# A nanobody against one face of a DUF6894 domain

Look first at a single aspartate on the target. It sits partway along a helix, with a leucine next to it and an arginine three positions further on. An acid beside a greasy neighbour sets the problem of this site: a binder has to satisfy charge and bury oil within a few ångströms.

The target is a DUF6894 domain-containing protein from the bacterium Bradyrhizobium, and DUF simply means "domain of unknown function". The binder is a nanobody, a small single-domain antibody that makes contact mostly through three loops, CDR1, CDR2 and CDR3. All structures and all effects on binding in this talk are computed by a structure prediction model; nobody has measured them at the bench.

Target sequence: MGRYFFDVIADGELTTDEEGMILPDMASVRREVSLSLADLARDTVRREGCPRLAISVRNEDGPICEAVFQWGLETKH

Starting nanobody: QVQLQESGGGLVQAGGSLRLSCAASGSISSLHRSGWYRQAPGKQREFVAISIGSFTDEAGSVKGRFTISRDNAKNTVYLQMNSLEPEDTAVYYCNVIQLGERYWGQGTQVTVSA

Co-folded model of the target and the binder:
């Protein structure tokens, strides 16, 4: 059990998570961040061209992991 | 297990406002990851708003008109809907992710008349 913070980076802007959430283990952390990033990416891709989205996870001791979604479309000739 | 109950829907004229509520009960520990979706008859369910901690975002079609918020003391997620249009007519669902599990409410009907 620990408190984990999910900072969101979208459109070049960082939103710091000041609340956090209690999770039992790293498997739960991975699942939580993955589902959240997937939802955000699915909803954002429709609105934006080539966004980079990230959710940086930290605990009271510092950074733990970061989930990143980056997509682009290039025309080849 | 988590149970979600939406309320606050109804019939409203175009230009009006409604606030939807989604009360969470059961073994809820956090509303940290919450969202609102809607489904009009004959259409697929579509994204309306998401909250991830302090981060929020709304779909382009409702941005500036709808705002997601929550009250952790009441275990309730809100959707404030202003400047409603007939195209906003749908069943609205709240959604929460907790411990890798996705939970949905039963939905509340919003009908916007011209």
């Amino acid at each position: 059990m620990g408190r984990y913070f999910f900072d969101v980076i979208a459109d070049g802007e960082l939103t710091t998570d000041e609340e956090g959430m209690i999770l039992p283990d790293m498997a739960s952390v991975r699942r939580e961040v993955s589902l959240s990033l997937a939802d955000l990416a699915r909803d954002t891709v429709r609105r934006e061209g080539c966004p980079r989205l990230a959710i940086s996870v930290r605990n009271e001791d510092g950074p733990i992991c970061e989930a990143v979604f980056q997509w682009g479309l290039e025309t080849k000739h | 297990q988590v149970q979600l109950q939406e309320s606050g829907g109804g019939l409203v004229q175009a230009g009006g406002s409604l606030r939807l509520s989604c009360a969470a009960s059961g073994s809820i520990s956090s509303l940290h990851r919450s969202g609102w979706y809607r489904q009009a008859p004959g259409k697929q369910r579509e994204f309306v708003a998401i909250s991830i901690g302090s981060f929020t975002d709304e779909a382009g079609s409702v941005k500036g008109r709808f705002t997601i918020s929550r009250d952790n003391a009441k275990n309730t997620v809100y959707l404030q809907m202003n400047s409603l249009e007939p195209e906003d007519t749908a069943v609205y669902y709240c959604n929460v992710i907790q411990l890798g599990e996705r939970y949905w409410g039963q939905g509340t009907q919003v009908t916007v008349s011209a």

Numbering runs straight along each chain and follows no antibody scheme. The aspartate is target Asp39, beside target Leu40. In the starting model, binder Arg33 and Arg102 both form salt bridges with it. Binder Phe55 covers a hydrophobic patch nearby, and binder Arg70 pairs with target Glu19. Each mutant below is compared with the working design, the best one so far. Try guessing each outcome before you hear it.

## The CDR2 aromatic and the greasy patch

The first mutant carries p.Ser30Ala in CDR1, p.Phe55His in CDR2 and p.Gly100Asp in CDR3. Binder Phe55 rests against target Val8, Ala10, Thr15 and Leu40, while Ser30 and Gly100 only graze the target. The mutant underperforms in silico, so the starting nanobody remains the working design. His55 still meets Val8 and Thr15 but loses Ala10 and Leu40. Histidine is more polar than phenylalanine, which probably suits this patch less well, though three mutations share the result.

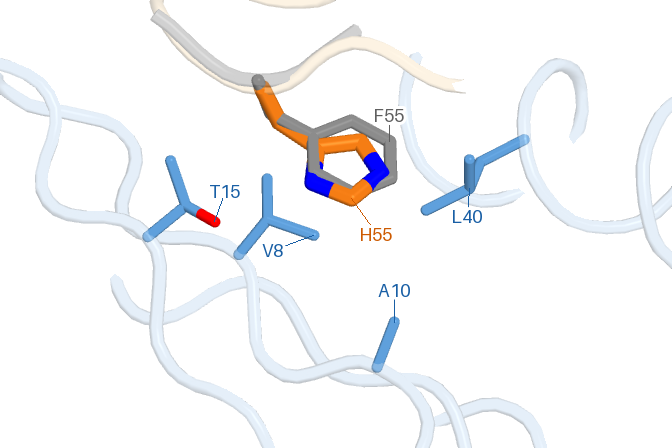
Close-up of p.Phe55His, with the old side chain in gray, the new one in orange, and target Val8, Ala10, Thr15 and Leu40 in blue. These views use one predicted model apiece and draw its polar contacts as dashes; the text goes by what most predictions agree on, which may be fewer bonds.

The second mutant combines p.Phe55Leu, p.Glu58Asp and p.Ile97Thr. Phe55 is in the patch as before, binder Glu58 lies loosely near target Arg47, and binder Ile97 in CDR3 sits against target Leu35. The set is predicted to bind worse, and the working design stands. Leu55 keeps most of the patch but gives up Ala10, and Thr97 has no steady partner on the target. A plausible reason is lost hydrophobic contact at both positions, but the model cannot divide the blame.

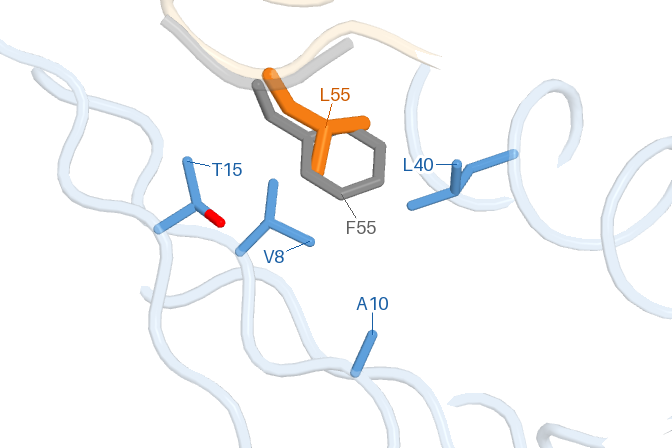
Close-up of p.Phe55Leu with target Val8, Ala10, Thr15 and Leu40.

Next comes p.Glu58Gly alone. Binder Glu58, at the edge of CDR2, makes only loose contact with target Arg47. The mutation is predicted to be neutral, and the working design is kept. Gly58 sits just as loosely near Arg47. It seems the glutamate was contributing little there, despite its opposite charge.

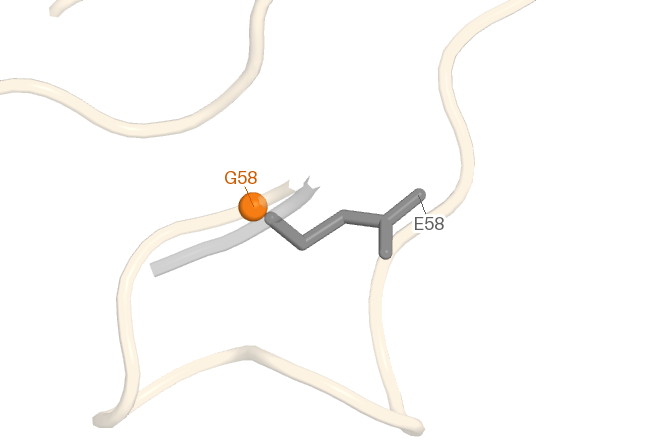
Close-up of p.Glu58Gly, where no target residue is close enough to be drawn.

## CDR1 and the acids of the helix

This mutant carries p.His32Asn, p.Arg33Asn and p.Ser54Asn. Binder His32 touches target Phe6, Asp17, Gly20 and Met21, with a hydrogen bond to Asp17. Arg33 holds its salt bridge with target Asp39, and Ser54 in CDR2 skims the target loop from Thr15 to Glu18. Together the three are predicted to be advantageous, and this mutant becomes the working design. Asn32 now hydrogen-bonds to target Glu32, Asn33 bonds to target Ser36 and Asp39, and the side chain of Asn54 bonds to the backbone of target Thr16. Asparagine is small, polar and uncharged, so it may satisfy this polar rim without needing a full charge pair. Which of the three matters most is not resolved.

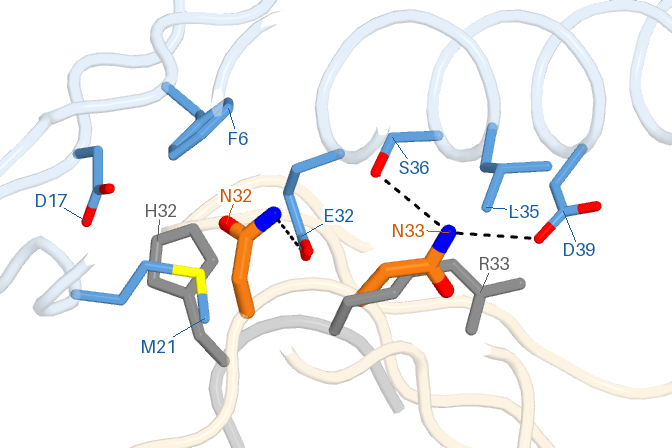
Close-up of p.His32Asn and p.Arg33Asn with target Phe6, Asp17, Met21, Glu32, Leu35, Ser36 and Asp39.

On that background, the next mutant brings p.Ile28Val, p.Asn33Arg and p.Asp57Leu. Binder Ile28 has no steady contact, Asn33 bonds to target Ser36 and Asp39, and binder Asp57 in CDR2 forms a salt bridge with target Arg47. The mutant is predicted to be strongly deleterious, and the working design is unchanged. Arg33 swings its charge to target Glu32, Asn32 loses its bond to that same residue, and Leu57 merely brushes Leu40 and Arg47. One inference is that a long, charged residue 33 competes with Asn32 for Glu32; the lost charge at 57 may also count.

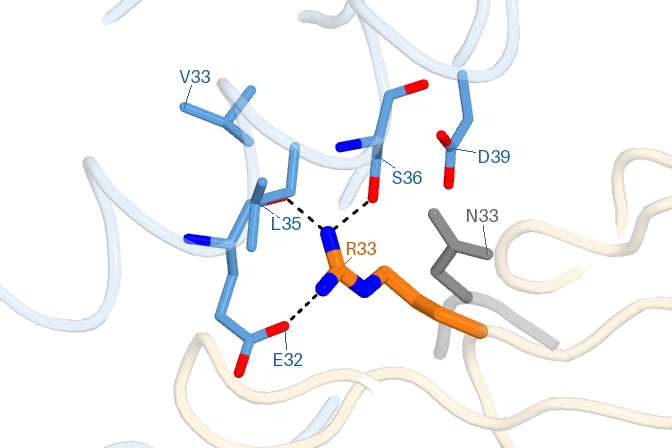
Close-up of p.Asn33Arg with target Glu32, Val33, Leu35, Ser36 and Asp39.

Now p.Asn33Lys, p.Phe55Tyr and p.Gly100Asp go in together. Asn33 and Phe55 have the contacts already described, and the backbone of binder Gly100 hydrogen-bonds to target Glu32. This one is predicted to bind far worse, so the working design holds. Lys33 pairs with Glu32, and Asn32 again loses its bond there. Tyr55 reproduces every patch contact of the phenylalanine. Asp100 gains a salt bridge with target Arg31 but also lies near Glu32, where like charges should repel.

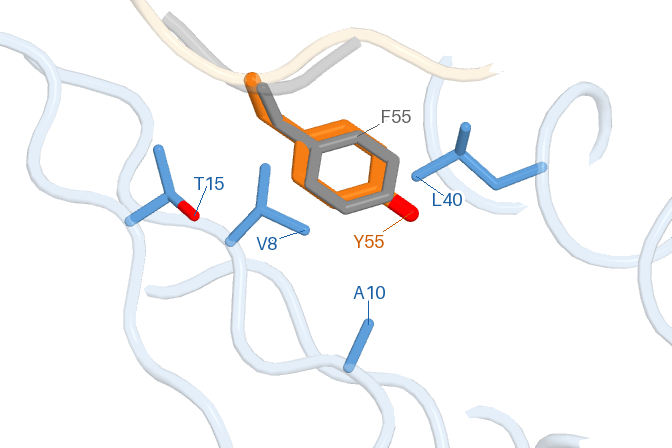
Close-up of p.Phe55Tyr with target Val8, Ala10, Thr15 and Leu40.

## The CDR2 tip and its neighbours

This mutant holds p.Ile52Ser, p.Gly53Leu and p.Gly100Asp. Binder Ile52 lies against target Val8, Ser36 and Ile55, Gly53 comes loosely near Phe6 and Asp17, and Gly100 has its backbone bond to Glu32. In silico the mutant underperforms badly, and the working design carries on. The model no longer places these residues reliably on the target, so there are no new contacts to read. A small polar serine is a poor match for Val8 and Ile55, but that is only one possible contributor.

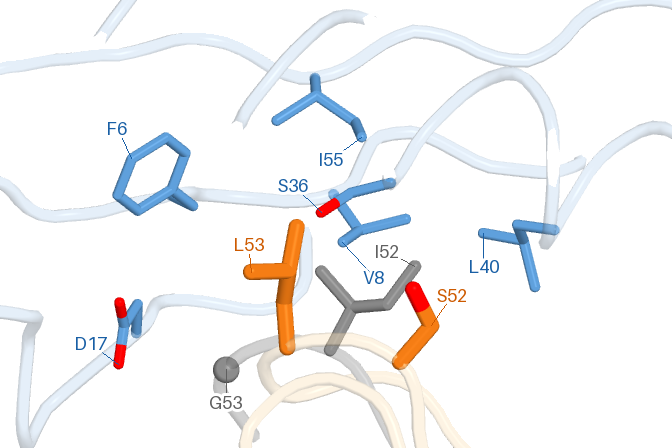
Close-up of p.Ile52Ser and p.Gly53Leu with target Phe6, Val8, Asp17, Ser36, Leu40 and Ile55.

A single mutation follows: p.Asp57Phe. Binder Asp57 forms the salt bridge with target Arg47. The change is predicted to be deleterious, and the working design stays. Phe57 lies against target Thr44 and Arg47, yet an aromatic ring cannot replace the charge pair. Losses also appear further away, including Asn32's bond to Glu32 and Asn54's bond to Thr16.

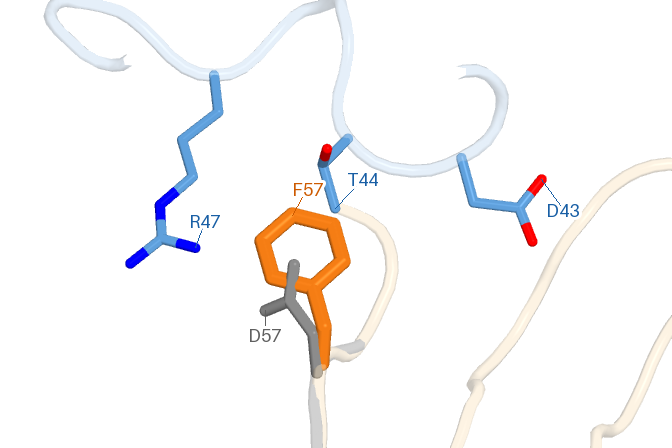
Close-up of p.Asp57Phe with target Asp43, Thr44 and Arg47.

The next mutant unites p.Asn33Lys, p.Asn54Gly and p.Phe55Tyr. Asn33 bonds to target Ser36 and Asp39, Asn54 reaches the backbone of target Thr16, and Phe55 fills the patch. The outcome is heavily damaging by prediction, and nothing is carried forward. Lys33 pairs with Glu32, and Asn32 gives up that partner for Asp17. Gly54 has no side chain with which to hold Thr16. Tyr55 keeps the patch contacts, so the visible losses lie elsewhere.

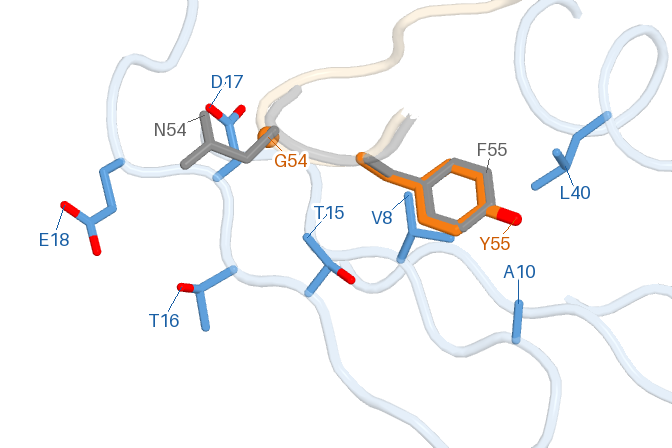
Close-up of p.Phe55Tyr and p.Asn54Gly with target Val8, Ala10, Thr15, Thr16, Asp17, Glu18 and Leu40.

Consider p.Asn54Glu, p.Phe55Tyr and p.Arg102Gln as a set. Asn54 and Phe55 have the roles just described, and binder Arg102 in CDR3 holds a salt bridge with target Asp39. The set is predicted to bind far worse, leaving the working design in place. The predicted placement is too uncertain to show replacement contacts. On charge alone, Glu54 would face an acidic loop containing Asp17, Glu18 and Glu19, and Gln102 could not form the salt bridge. Either could hurt.

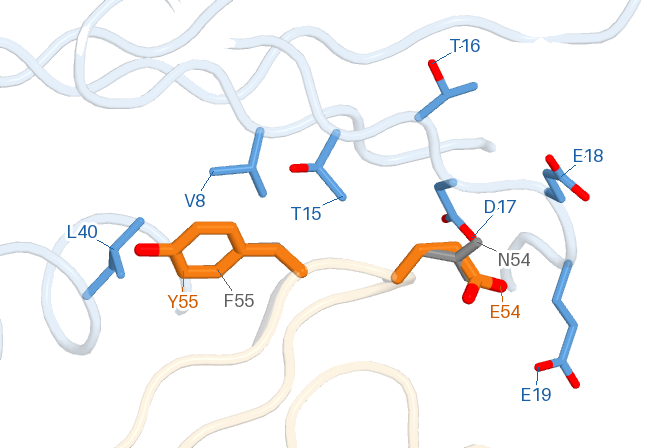
Close-up of p.Phe55Tyr and p.Asn54Glu with target Val8, Thr15, Thr16, Asp17, Glu18, Glu19 and Leu40.

## CDR3 along the helix

Here the mutant has one mutation, p.Leu99Ala. Binder Leu99 sits in CDR3, with its side chain against target Leu23 and Pro24. The mutation outperforms in silico, and this mutant becomes the working design. Ala99 gives up those side-chain contacts, while its backbone hydrogen-bonds to target Arg31 and Glu32. A smaller side chain may let the loop settle closer to the helix. Asn54's bond to Thr16 disappears in this model, so not every contact improves.

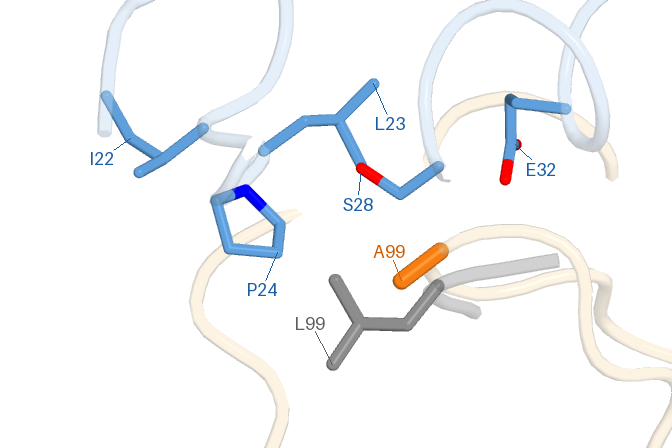
Close-up of p.Leu99Ala with target Ile22, Leu23, Pro24, Ser28 and Glu32.

One position along, p.Gly100Asn is tested alone. The backbone of binder Gly100 bonds to target Glu32. The mutation is predicted to be severely damaging, and the working design remains. Asn100 lies against target Arg31, but the backbone bond to Glu32 is gone, as is Ala99's bond to Arg31. Even a modest side chain appears too bulky here.

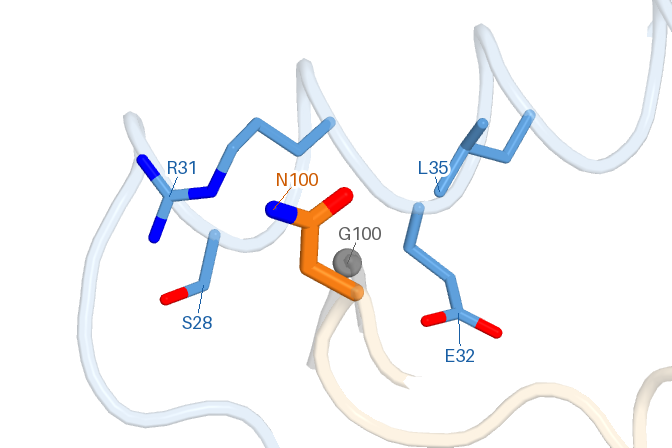
Close-up of p.Gly100Asn with target Ser28, Arg31, Glu32 and Leu35.

The updated working design now receives p.Asp57Phe by itself. Binder Asp57 still pairs with target Arg47. As on the earlier background, the mutation is predicted to bind worse, and the working design is retained. Phe57 meets target Thr44 but forms no salt bridge, and Asn33 loses its bond to Asp39. Loss of the charge pair again offers a reasonable explanation.

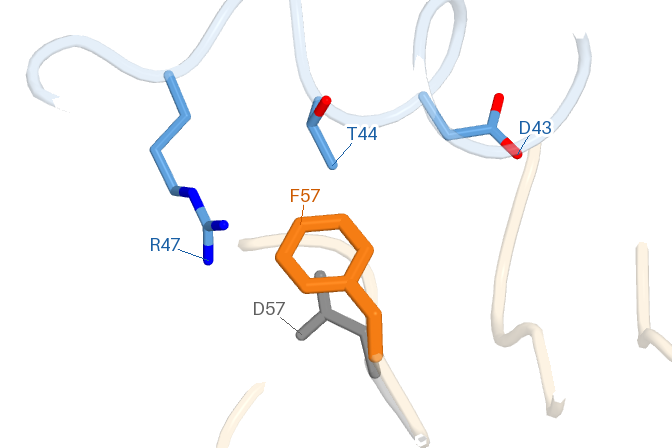
Close-up of p.Asp57Phe with target Asp43, Thr44 and Arg47.

Another mutant brings p.Gly53Ser, p.Asp57Tyr and p.Ile97Arg. Gly53 only skirts target Phe6 and Asp17, Asp57 pairs with Arg47, and Ile97 rests on Glu32 and Leu35. The trio is predicted to be deleterious, so the working design does not move. This is a useful puzzle, because new contacts abound: Ser53 bonds to the backbone of Phe6, Tyr57 touches Asp43, Thr44 and Arg47, and Arg97 pairs with Asp39. Arg97 also lies near target Arg42, and that repulsion may offset some of the gain. The contacts do not settle the matter.

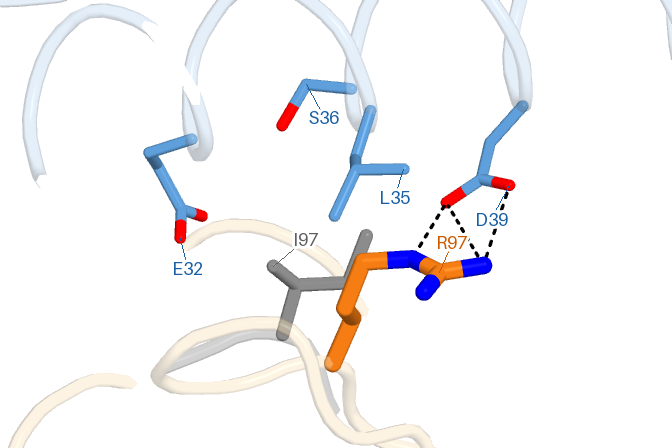
Close-up of p.Ile97Arg with target Glu32, Leu35, Ser36 and Asp39.

Then come p.Ser29Gly, p.Gly53Pro and p.Gly100Tyr. Binder Ser29 in CDR1 lightly touches target Ile22, Gly53 is near Phe6 and Asp17, and Gly100 offers its backbone to Glu32. The mutant is predicted to be profoundly damaging, and the working design survives. The model gives no dependable placement for the new residues. Tyr100 is far larger than glycine, so crowding against the helix is a fair suspicion, but not an isolated cause.

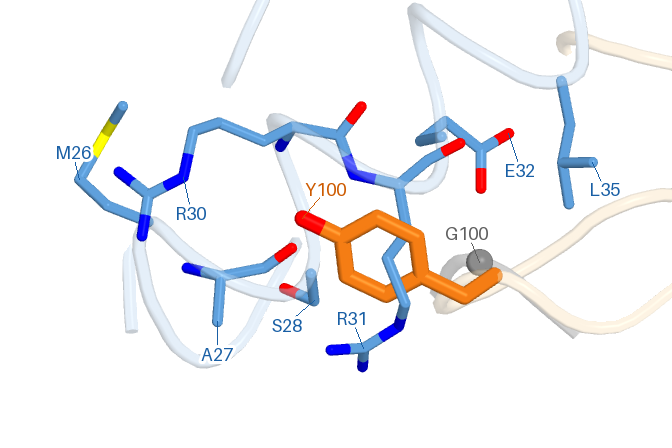
Close-up of p.Gly100Tyr, the variant laid onto the earlier design's pose, with target Met26, Ala27, Ser28, Arg30, Arg31, Glu32 and Leu35.

## Where CDR1 and CDR2 meet the target together

This mutant joins p.Ser30Asn, p.Phe55Tyr and p.Asp57Phe. Ser30 lies against target Met21, Phe55 covers the patch, and Asp57 holds Arg47. Together they are predicted to be beneficial, and the mutant becomes the working design. Asn30 keeps Met21 and adds a bond to the backbone of target Gly20, Tyr55 retains the whole patch, and Phe57 sits on Thr44. Asn54's bond to Thr16 also returns. Since p.Asp57Phe alone is unfavorable on this same background, the gain must depend on its companions; the extra polar bond from Asn30 is one candidate.

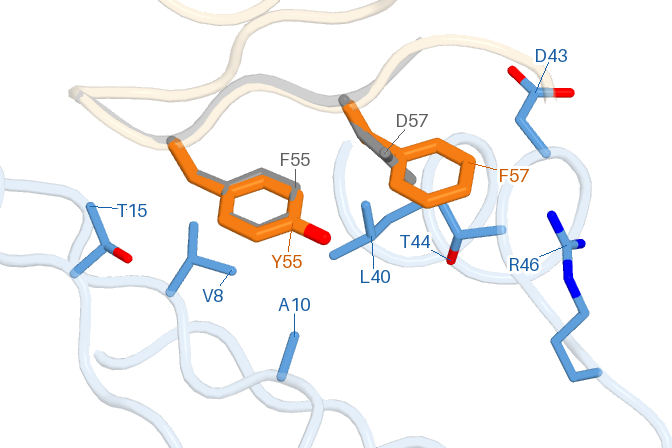
Close-up of p.Phe55Tyr and p.Asp57Phe with target Val8, Ala10, Thr15, Leu40, Asp43, Thr44 and Arg46.

That mutant is the overall best, and it is predicted to bind far better than the starting nanobody.

Final nanobody: QVQLQESGGGLVQAGGSLRLSCAASGSISNLNNSGWYRQAPGKQREFVAISIGNYTFEAGSVKGRFTISRDNAKNTVYLQMNSLEPEDTAVYYCNVIQAGERYWGQGTQVTVSA

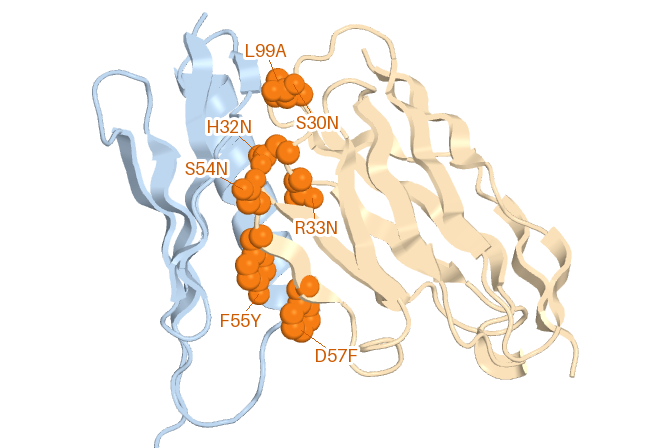
The whole final complex, with the target in pale blue, the binder in pale orange, and the side chains that differ from the start as orange spheres.

## What this target wants from a binder

The predictions favor an aromatic residue at binder position 55, over target Val8, Ala10, Thr15 and Leu40. Phenylalanine and tyrosine make the same contacts; histidine and leucine make fewer, although neither is tested alone. Isoleucines at 52 and 97 supply further hydrophobic contact, and their replacements appear only in unfavorable combinations.

Around that patch, the predictions favor small polar side chains: asparagine at 30, 32, 33 and 54. Lysine or arginine at 33 is best avoided once Asn32 is in place, though always with the caveat that other mutations came along. Arg102 remains the charged partner for target Asp39.

CDR3 gives the cleanest lessons. Alanine is favored over leucine at 99, and glycine over asparagine at 100, each in a single-mutation comparison. Aspartate and tyrosine at 100 also occur only in unfavorable mutants. Keep this stretch slim, so its backbone can reach target Arg31 and Glu32.

Position 57 teaches caution. Phenylalanine is unfavorable there alone, on two backgrounds, yet belongs to the best combination. Position 58, by contrast, tolerates glycine in the starting design. A mutation's predicted value depends on the company it keeps.